The target is a VOC family protein from a Clostridiales bacterium.

Target sequence: MIEVYLSFNGNAAEAAAFYQQVFDAPEPYIMRFSDMPREEQEQTPPGAEDLVMYANVKTYAGDIMMSDMMPGTSVTPNEGVWITFSHEDLGRLRKHFDALAKDGEVIMPLEQTFFSKLYGQVKDKFGFYWMIMSPE

Starting nanobody, numbered sequentially along the chain: EVQLVESGGGQVETGGSLRLSCQASGSLSRIIYMAWFRQRPGKEREFVATIYFFIPLTTYGSSVKGRFTISRDNAKSTVYLQMNSLKPEDTAVYYCYAKLEGSESWGQGTQVTVSS

Co-folded model of the target and the binder:
């Protein structure tokens, strides 16, 4: 199994809630440095207290794991990596595509192609690139 | 379920060194962090060190920083605590701890005794 692990610049908790909504997932598991016992929190690097140390959105199609970058570091997603969601239920594809596109950028509209009943491409509001498609 | 087994405890003179081991077994794929805690005679359990699995970070309690080092050997599913410059106040039962999604696991503990 290949699973997705995404890095964020301080907004991983927002992203977990977003992907939960996109995929109708159960409540995300979210652990911040501030959720640790008090003694351990005192040893947390300055500025990291509210950052997400680990989060997991358990979708029916697989887990989306996430964390925030430590203070002083950053990440910029790019089109070199695409997350592909494939499913036979066309209504489900439309729902997920439209939700992923909220505050994002539609790169290729979700529509029929020569190779698929529905295929589309979207850059979500966190900058991650998605292909949404039916298997046929 | 994760099972943790500590070893490497014993008696050592002040200023000496010991290395504790914690071998993990069971369902290991989603351990978020592992840690060492200790309980000194008559005291509450206290934090010693943490190693995070998804972030390249280790943290230490103020009383051990600079003297203790937490590390891991992934091939052996083992976390270590290297304890240097030991003091009588380091005498305690040392417990290995693992945090997973929605659960946690503790080892049985290993005794470290530092004599003067």
């Amino acid at each position: 199994m290949i699973e997705v692990y995404l890095s964020f610049n301080g907004n991983a908790a927002e992203a977990a809630a977003f992907y939960q909504q996109v995929f109708d997932a159960p409540e995300p598991y979210i652990m911040r440095f501030s959720d640790m016992p008090r003694e351990e929190q005192e040893q947390t690097p300055p500025g990291a207290e509210d950052l997400v140390m680990y989060a997991n959105v358990k979708t029916y199609a697989g887990d989306i794991m996430m964390s925030d970058m430590m203070p002083g570091t950053s990440v910029t997603p790019n089109e070199g990596v695409w997350i592909t969601f494939s499913h036979e239920d066309l209504g489900r594809l439309r729902k997920h595509f439209d939700a992923l596109a909220k505050d994002g950028e539609v790169i290729m509209p979700l529509e029929q192609t020569f190779f698929s009943k529905l295929y589309g491409q979207v850059k979500d509001k966190f900058g991650f690139y998605w292909m949404i498609m039916s298997p046929e | 379920e994760v099972q943790l087994v500590e070893s490497g405890g014993g008696q050592v003179e002040t200023g000496g060194s010991l290395r504790l081991s914690c071998q993990a077994s069971g369902s290991l794929s989603r351990i978020i962090y592992m840690a060492w805690f200790r309980q000194r005679p008559g005291k509450e359990r206290e934090f010693v060190a943490t190693i995070y699995f998804f972030i390249p970070l280790t943290t230490y309690g103020s009383s051990v920083k600079g003297r203790f080092t937490i590390s891991r050997d992934n091939a052996k599913s083992t976390v270590y605590l290297q304890m240097n410059s030991l003091k009588p106040e380091d005498t305690a039962v040392y417990y290995c701890y693992a945090k997973l999604e929605g659960s946690e696991s503790w080892g049985q503990g290993t005794q470290v005794t530092v004599s003067s």

All structures here are computer models, and every effect on binding is predicted from them rather than measured.

## Trial 1: position 32

With p.Ile32Gly in CDR1, the nanobody comes out behind the starting design in the prediction. Neither version settles reliably on the target, so contacts cannot explain the difference. The starting design remains the reference.

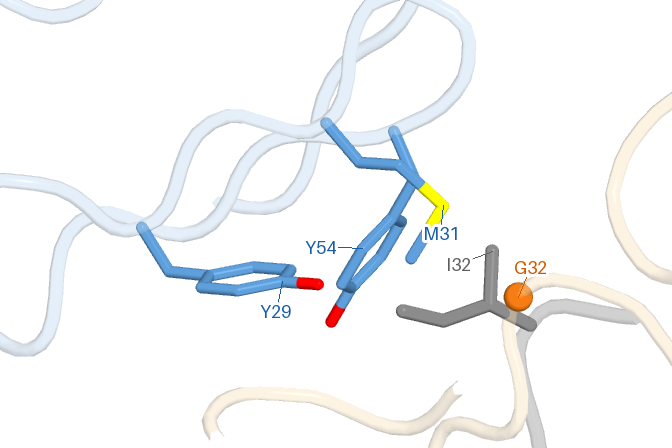
The p.Ile32Gly site near target Tyr29, Met31 and Tyr54, with the old side chain gray, the new one orange and target residues blue. Each close-up shows one of several predicted models, with close polar atoms joined by dashes; only those that persist from model to model count as bonds in the text.

## Trial 2: position 52

The CDR2 substitution p.Tyr52Arg improves the modelled interface. A defined binding mode now emerges, in which Arg52 lies against target Met53, a strand residue, and hydrogen-bonds to its backbone. Arginine may suit this spot because its flexible stem can pack while its tip donates hydrogen bonds. This design becomes the reference.

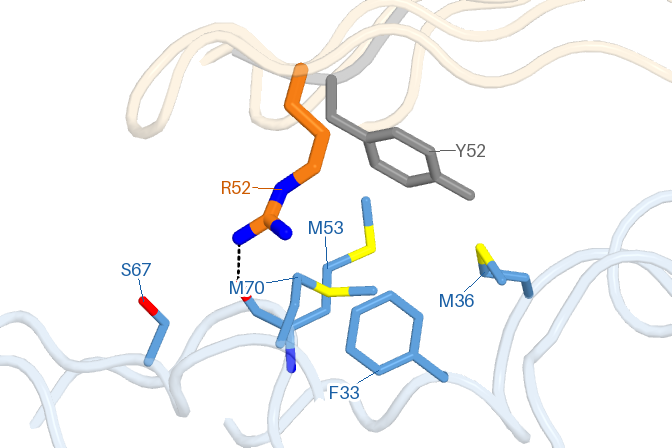
The p.Tyr52Arg site with target Phe33, Met36 and Met53.

## Trial 3: position 33

Predicted affinity is essentially unchanged by p.Tyr33Phe in CDR1. The tyrosine rests on target Met31, Met36, Met53 and Glu40, and hydrogen-bonds to Glu40. Phenylalanine keeps the methionine contacts but gives up the glutamate, suggesting that this exchange with Glu40 adds little. The reference keeps Tyr33.

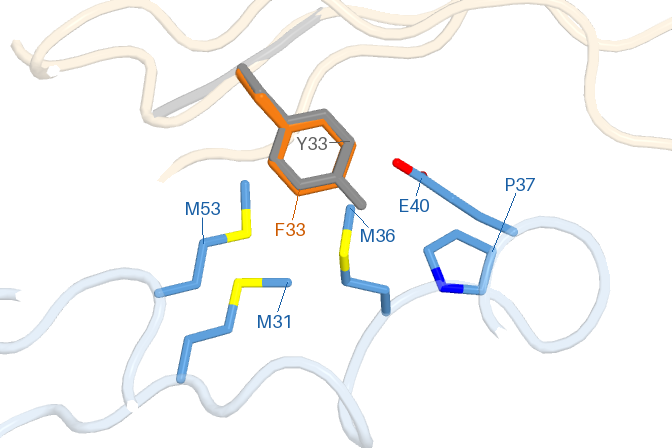
The p.Tyr33Phe site with target Met31, Met36, Glu40 and Met53.

## Trial 4: position 30

Reversing a CDR1 charge with p.Arg30Asp leaves the prediction about level. Arg30 forms a salt bridge with target Asp63 but also sits near the positive target Lys58. Aspartate makes no lasting contact, and binder Glu101 stops packing against target Asn56. Losing an attraction and a repulsion together may roughly cancel. Arg30 stays.

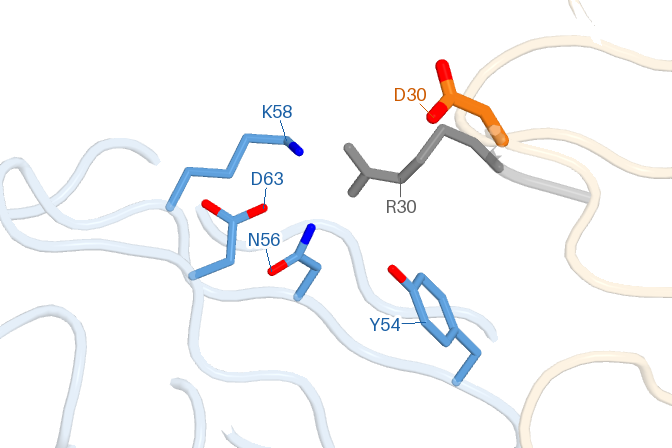
The p.Arg30Asp site with target Lys58 and Asp63.

## Trial 5: position 52

After p.Arg52Trp, the modelled interaction gets weaker. Tryptophan spreads across target Met31, Met36 and Met53, but the backbone hydrogen bond disappears. Binder Tyr33 also leaves Met53, and framework residues Phe37 and Arg45 lose their packing and salt bridge, respectively, with target Glu39. Since tyrosine also trails arginine, an aromatic ring seems a poor replacement for a slender hydrogen-bond donor. Arg52 is retained.

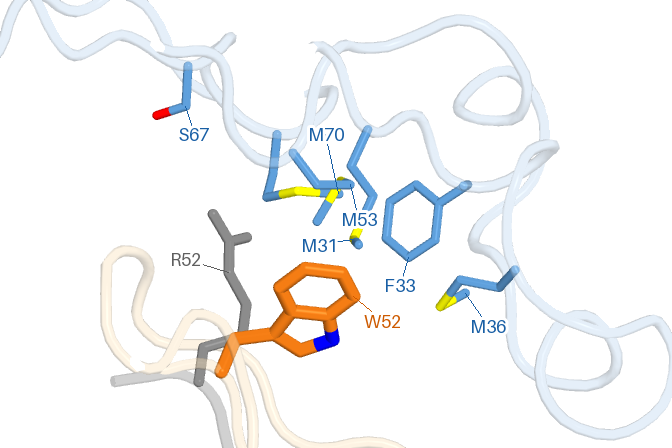
The p.Arg52Trp site with target Met31, Met36 and Met53.

## Trial 6: position 32

The p.Ile32Thr variant is less likely to bind, by the model. Ile32 nestles against target Tyr29, Met31 and Tyr54. The smaller, more polar threonine no longer reaches Tyr29, and neighboring binder Tyr33 loses its hold on target Glu40. Together with the glycine result, this suggests a need for hydrophobic bulk, and the reference keeps Ile32.

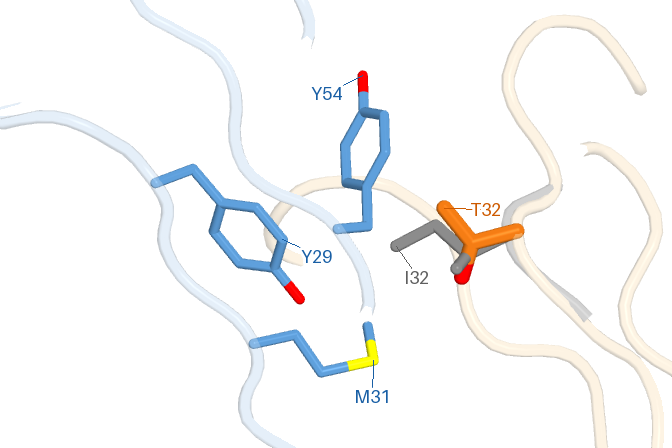
The p.Ile32Thr site with target Tyr29, Met31 and Tyr54.

## Trial 7: position 97

In CDR3, p.Tyr97Lys makes no clear difference to predicted affinity. Packing on target Pro37 gives way to a salt bridge with target Glu40. Binder Tyr33 and Thr59 gain packing on target Gln43, and binder Phe47 on target Glu42. Meanwhile Tyr33 stops packing on Glu40, and binder Phe37 leaves target Pro37 and Glu39. Gains and losses appear to balance, and Tyr97 stays.

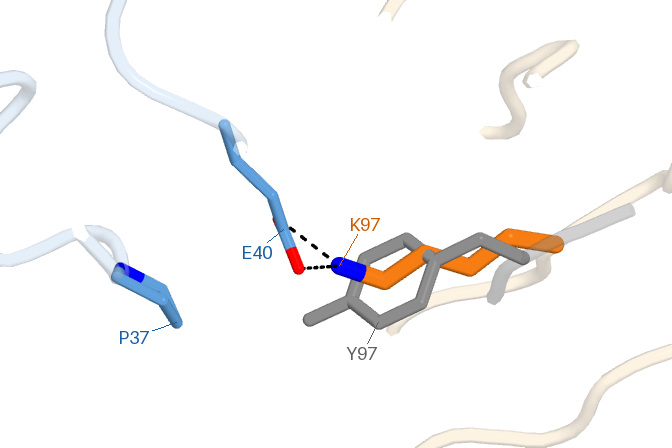
The p.Tyr97Lys site with target Pro37 and Glu40.

## Trial 8: position 33

With p.Tyr33Leu, the modelled interface holds steady. Leucine touches only target Met36, giving up Met31, Met53 and the hydrogen bond to Glu40. The contacts do not explain why this costs so little. The reference is unchanged.

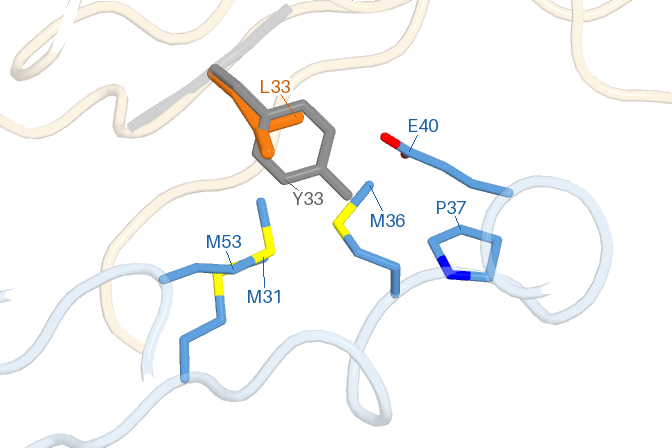
The p.Tyr33Leu site with target Met31, Met36, Glu40 and Met53.

## Trial 9: position 33

The p.Tyr33Ile variant comes out roughly even with the reference in the prediction. Like leucine, isoleucine retains only target Met36. Every residue tried here shares that contact, so a hydrophobic side chain reaching Met36 may be enough. Tyr33 is carried forward.

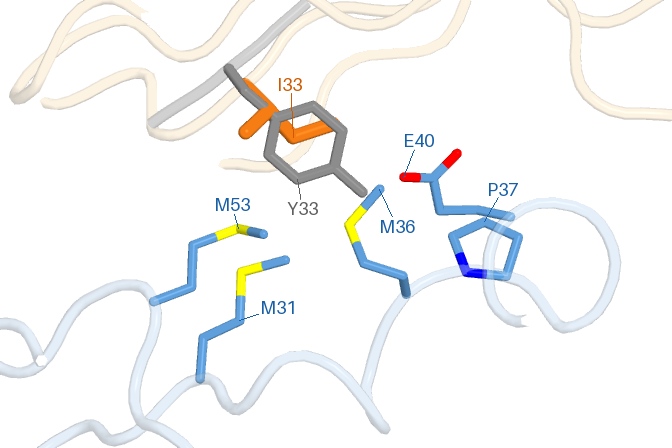
The p.Tyr33Ile site with target Met31, Met36, Glu40 and Met53.

## Trial 10: position 54

Predicted affinity is far lower with p.Phe54Asp in CDR2. The phenylalanine sits against target Tyr5, Tyr54 and Met65, an aromatic and hydrophobic patch on the strands. With aspartate, the model finds no dependable placement for the nanobody. A short, charged side chain probably cannot cover this patch and is costly to strip of water. Phe54 stays.

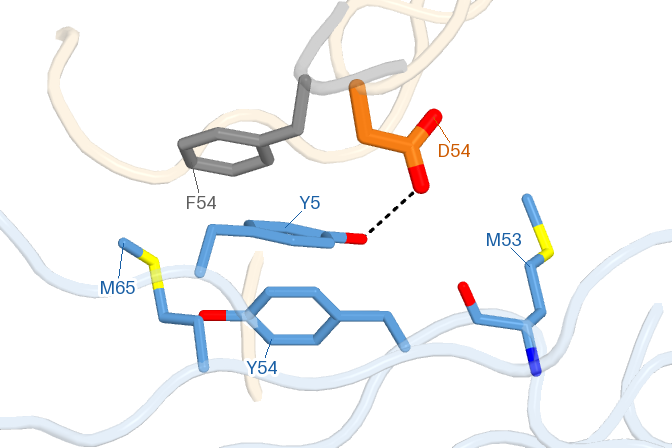
The p.Phe54Asp site with target Tyr5, Tyr54 and Met65.

## Trial 11: position 55

The modelled interface deteriorates with p.Ile55Ser, also in CDR2. Isoleucine leans on the ring of target Tyr5, whereas serine makes no persistent contact with the target. Loss of this nonpolar packing is the likely cause, and Ile55 is kept.

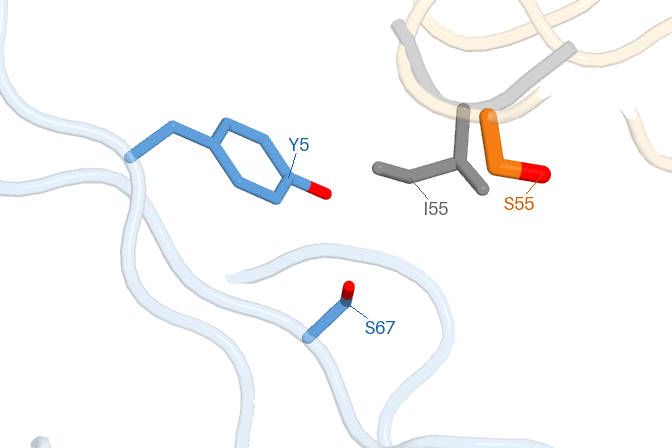
The p.Ile55Ser site with target Tyr5 and Ser67.

## Trial 12: position 101

By the model, p.Glu101Trp in CDR3 makes the nanobody much less likely to bind. Glu101 packs against target Tyr29, Tyr54 and Asn56, hydrogen-bonds to the latter two, and forms a salt bridge with target Lys58. With tryptophan, no reliable binding mode remains. A bulky, neutral ring presumably cannot replace a carboxylate in this polar network. The reference keeps Glu101.

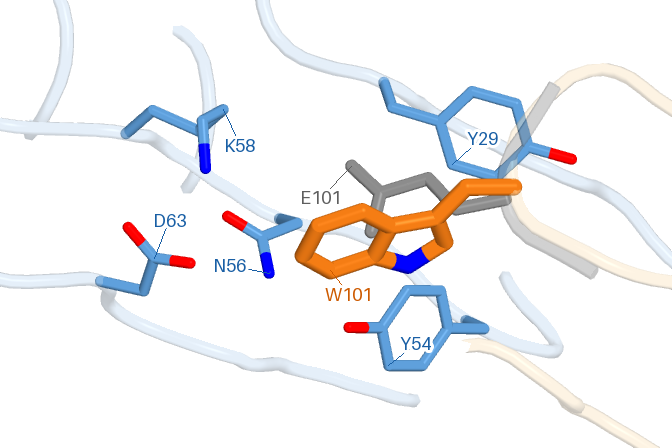
The p.Glu101Trp site with target Tyr29, Tyr54, Asn56 and Lys58.

## Trial 13: position 102

One residue further along, p.Gly102Tyr leaves the modelled interaction about as strong as before. Glycine only grazes target Tyr29, while tyrosine packs against it, but binder Glu101 loses its packing on target Asn56. The position seems to have room for bulk without any net benefit. Gly102 stays.

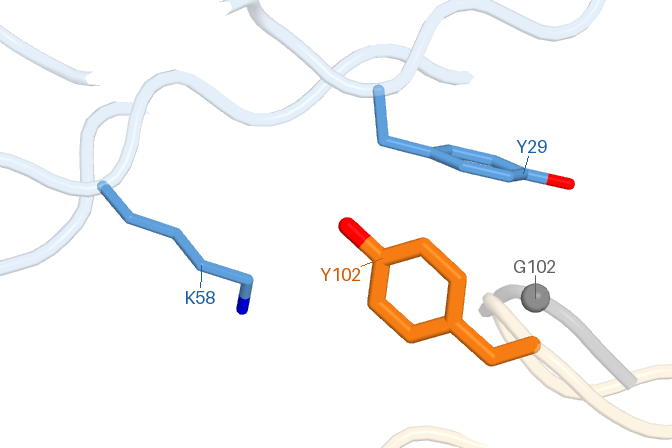
The p.Gly102Tyr site with target Tyr29 and Lys58.

## Trial 14: positions 54, 55 and 101

The combination p.Phe54Leu + p.Ile55Pro + p.Glu101Tyr comes out far behind in the prediction. The model can no longer place the nanobody with confidence. The substitutions replace both the CDR2 residues covering target Tyr5 and the glutamate paired with target Lys58. Each position has already proved sensitive, so no single change can be blamed. None is adopted.

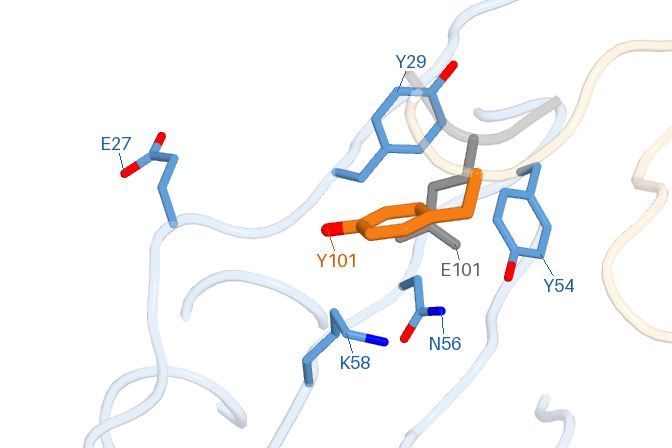
The p.Glu101Tyr site with target Tyr29, Tyr54, Asn56 and Lys58.

## Trial 15: position 28

Predicted affinity is higher with p.Leu28Phe in CDR1. Neither side chain makes sustained contact with the target, and binder Tyr33 and Phe37 actually lose their contacts with target Glu40. The contacts therefore do not account for the gain, although an indirect effect on loop shape is possible. This design becomes the reference.

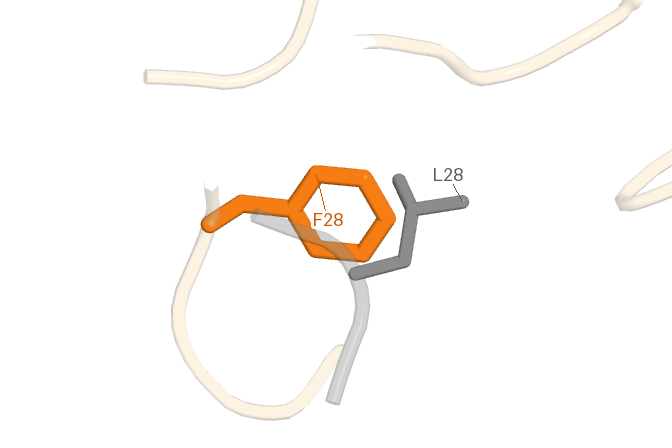
The p.Leu28Phe site, with the old binder laid onto the new pose and no target residue close enough to be drawn.

## Trial 16: positions 32, 52 and 54

With p.Ile32Val + p.Arg52Trp + p.Phe54Ile, the modelled interaction gets much weaker. Valine trades target Tyr29 for Met31, tryptophan lacks the hydrogen bond to the target Met53 backbone, and the new isoleucine misses target Met65. Binder Tyr33 also leaves Met53 and binder Ile55 leaves target Tyr5, though binder Arg30 moves clear of the like-charged target Lys58. Tryptophan was unfavorable alone in trial 5, but the shares of the other two substitutions are unknown. The reference stands.

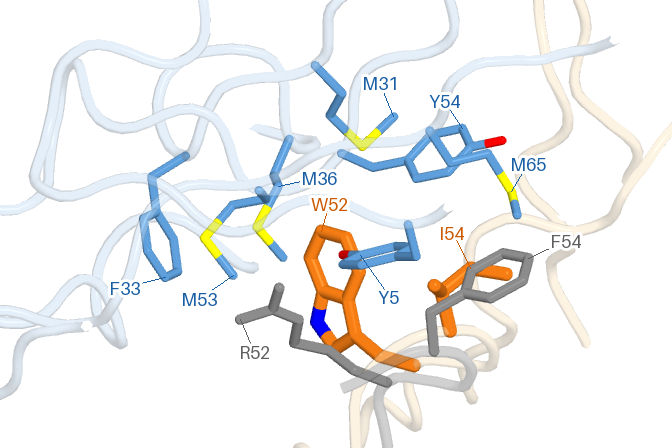
The p.Arg52Trp and p.Phe54Ile sites with target Tyr5, Met31, Met53, Tyr54 and Met65.

## Trial 17: positions 55, 59 and 102

The prediction hardly moves for p.Ile55Val + p.Thr59Ser + p.Gly102Ala. Valine preserves the packing on target Tyr5 that serine lost in trial 11. Position 59 in CDR2 merely brushes target Glu40 instead of Gln43, Ala102 drops the faint contact with target Tyr29, and binder Arg30 leaves target Met65. These conservative changes seem tolerated as a set, but are not carried forward.

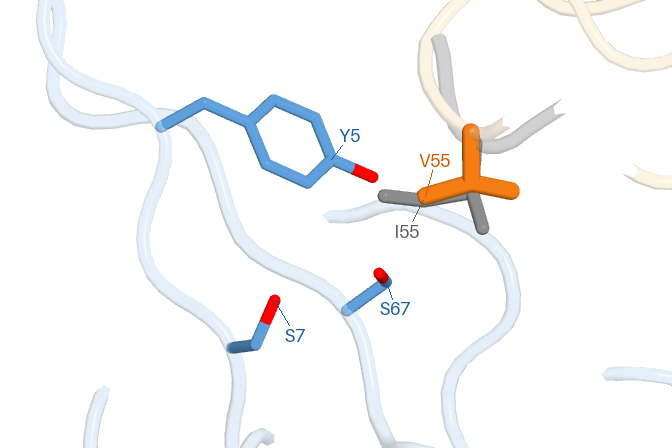
The p.Ile55Val site with target Tyr5, Ser7 and Ser67.

## Trial 18: positions 50, 54 and 99

The design carrying p.Thr50Asn + p.Phe54Tyr + p.Lys99Ala comes out ahead in the prediction. Each new residue keeps its predecessor's partners. Asn50 in CDR2 hydrogen-bonds to target Glu40, binder Tyr54 covers target Tyr5, Tyr54 and Met65, and Ala99 in CDR3 touches target Met31. Elsewhere, binder Ile32 regains Met31, and binder Tyr33 recovers its packing and hydrogen bond with Glu40. The nanobody may be seated more snugly, but no individual substitution can be credited. All three enter the reference.

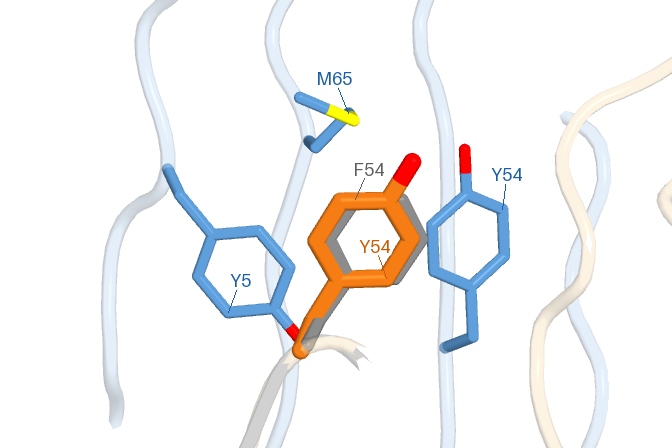
The p.Phe54Tyr site with target Tyr5, Tyr54 and Met65.

## The resulting design

The best design overall is that of trial 18, carrying p.Leu28Phe + p.Thr50Asn + p.Tyr52Arg + p.Phe54Tyr + p.Lys99Ala. It comes out far ahead of the starting nanobody in the prediction, although confidence in its modelled interface is only moderate.

Final sequence: EVQLVESGGGQVETGGSLRLSCQASGSFSRIIYMAWFRQRPGKEREFVANIRFYIPLTTYGSSVKGRFTISRDNAKSTVYLQMNSLKPEDTAVYYCYAALEGSESWGQGTQVTVSS

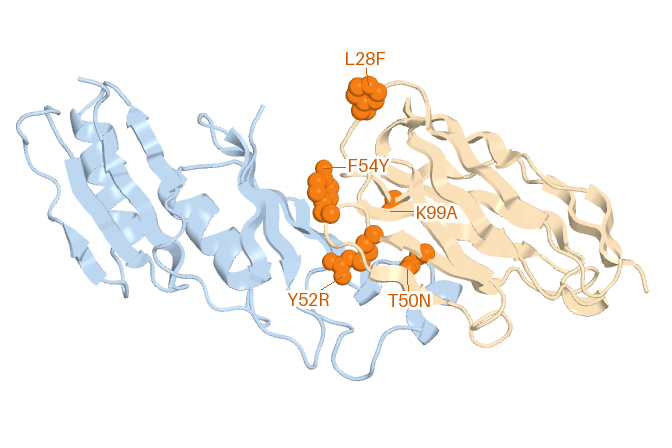
The whole final complex, with the target pale blue, the binder pale orange and the side chains that differ from the start as orange spheres.

Against this target, the predictions favor nonpolar cover of the strands combined with well-placed polar groups. The cover comes from an aromatic residue at binder position 54, over target Tyr5, Tyr54 and Met65, an aliphatic residue at 55 beside Tyr5, and isoleucine at 32 against target Tyr29, Met31 and Tyr54. The key polar residues are binder Arg52, bonded to the target Met53 backbone, and binder Glu101, engaging target Tyr54, Asn56 and Lys58.

Binder Phe37, Arg45, Phe47 and Asn50 meet the helical stretch around target Glu39 and Glu40, but their individual importance is untested. Phe28 is favored for reasons the contacts do not reveal. Position 33 accepts several hydrophobic side chains, and positions 30, 97 and 102 tolerate the replacements tried.

The predictions argue against small or polar residues at binder positions 32 and 55, aspartate at 54, and aromatic rings in place of Arg52 or Glu101.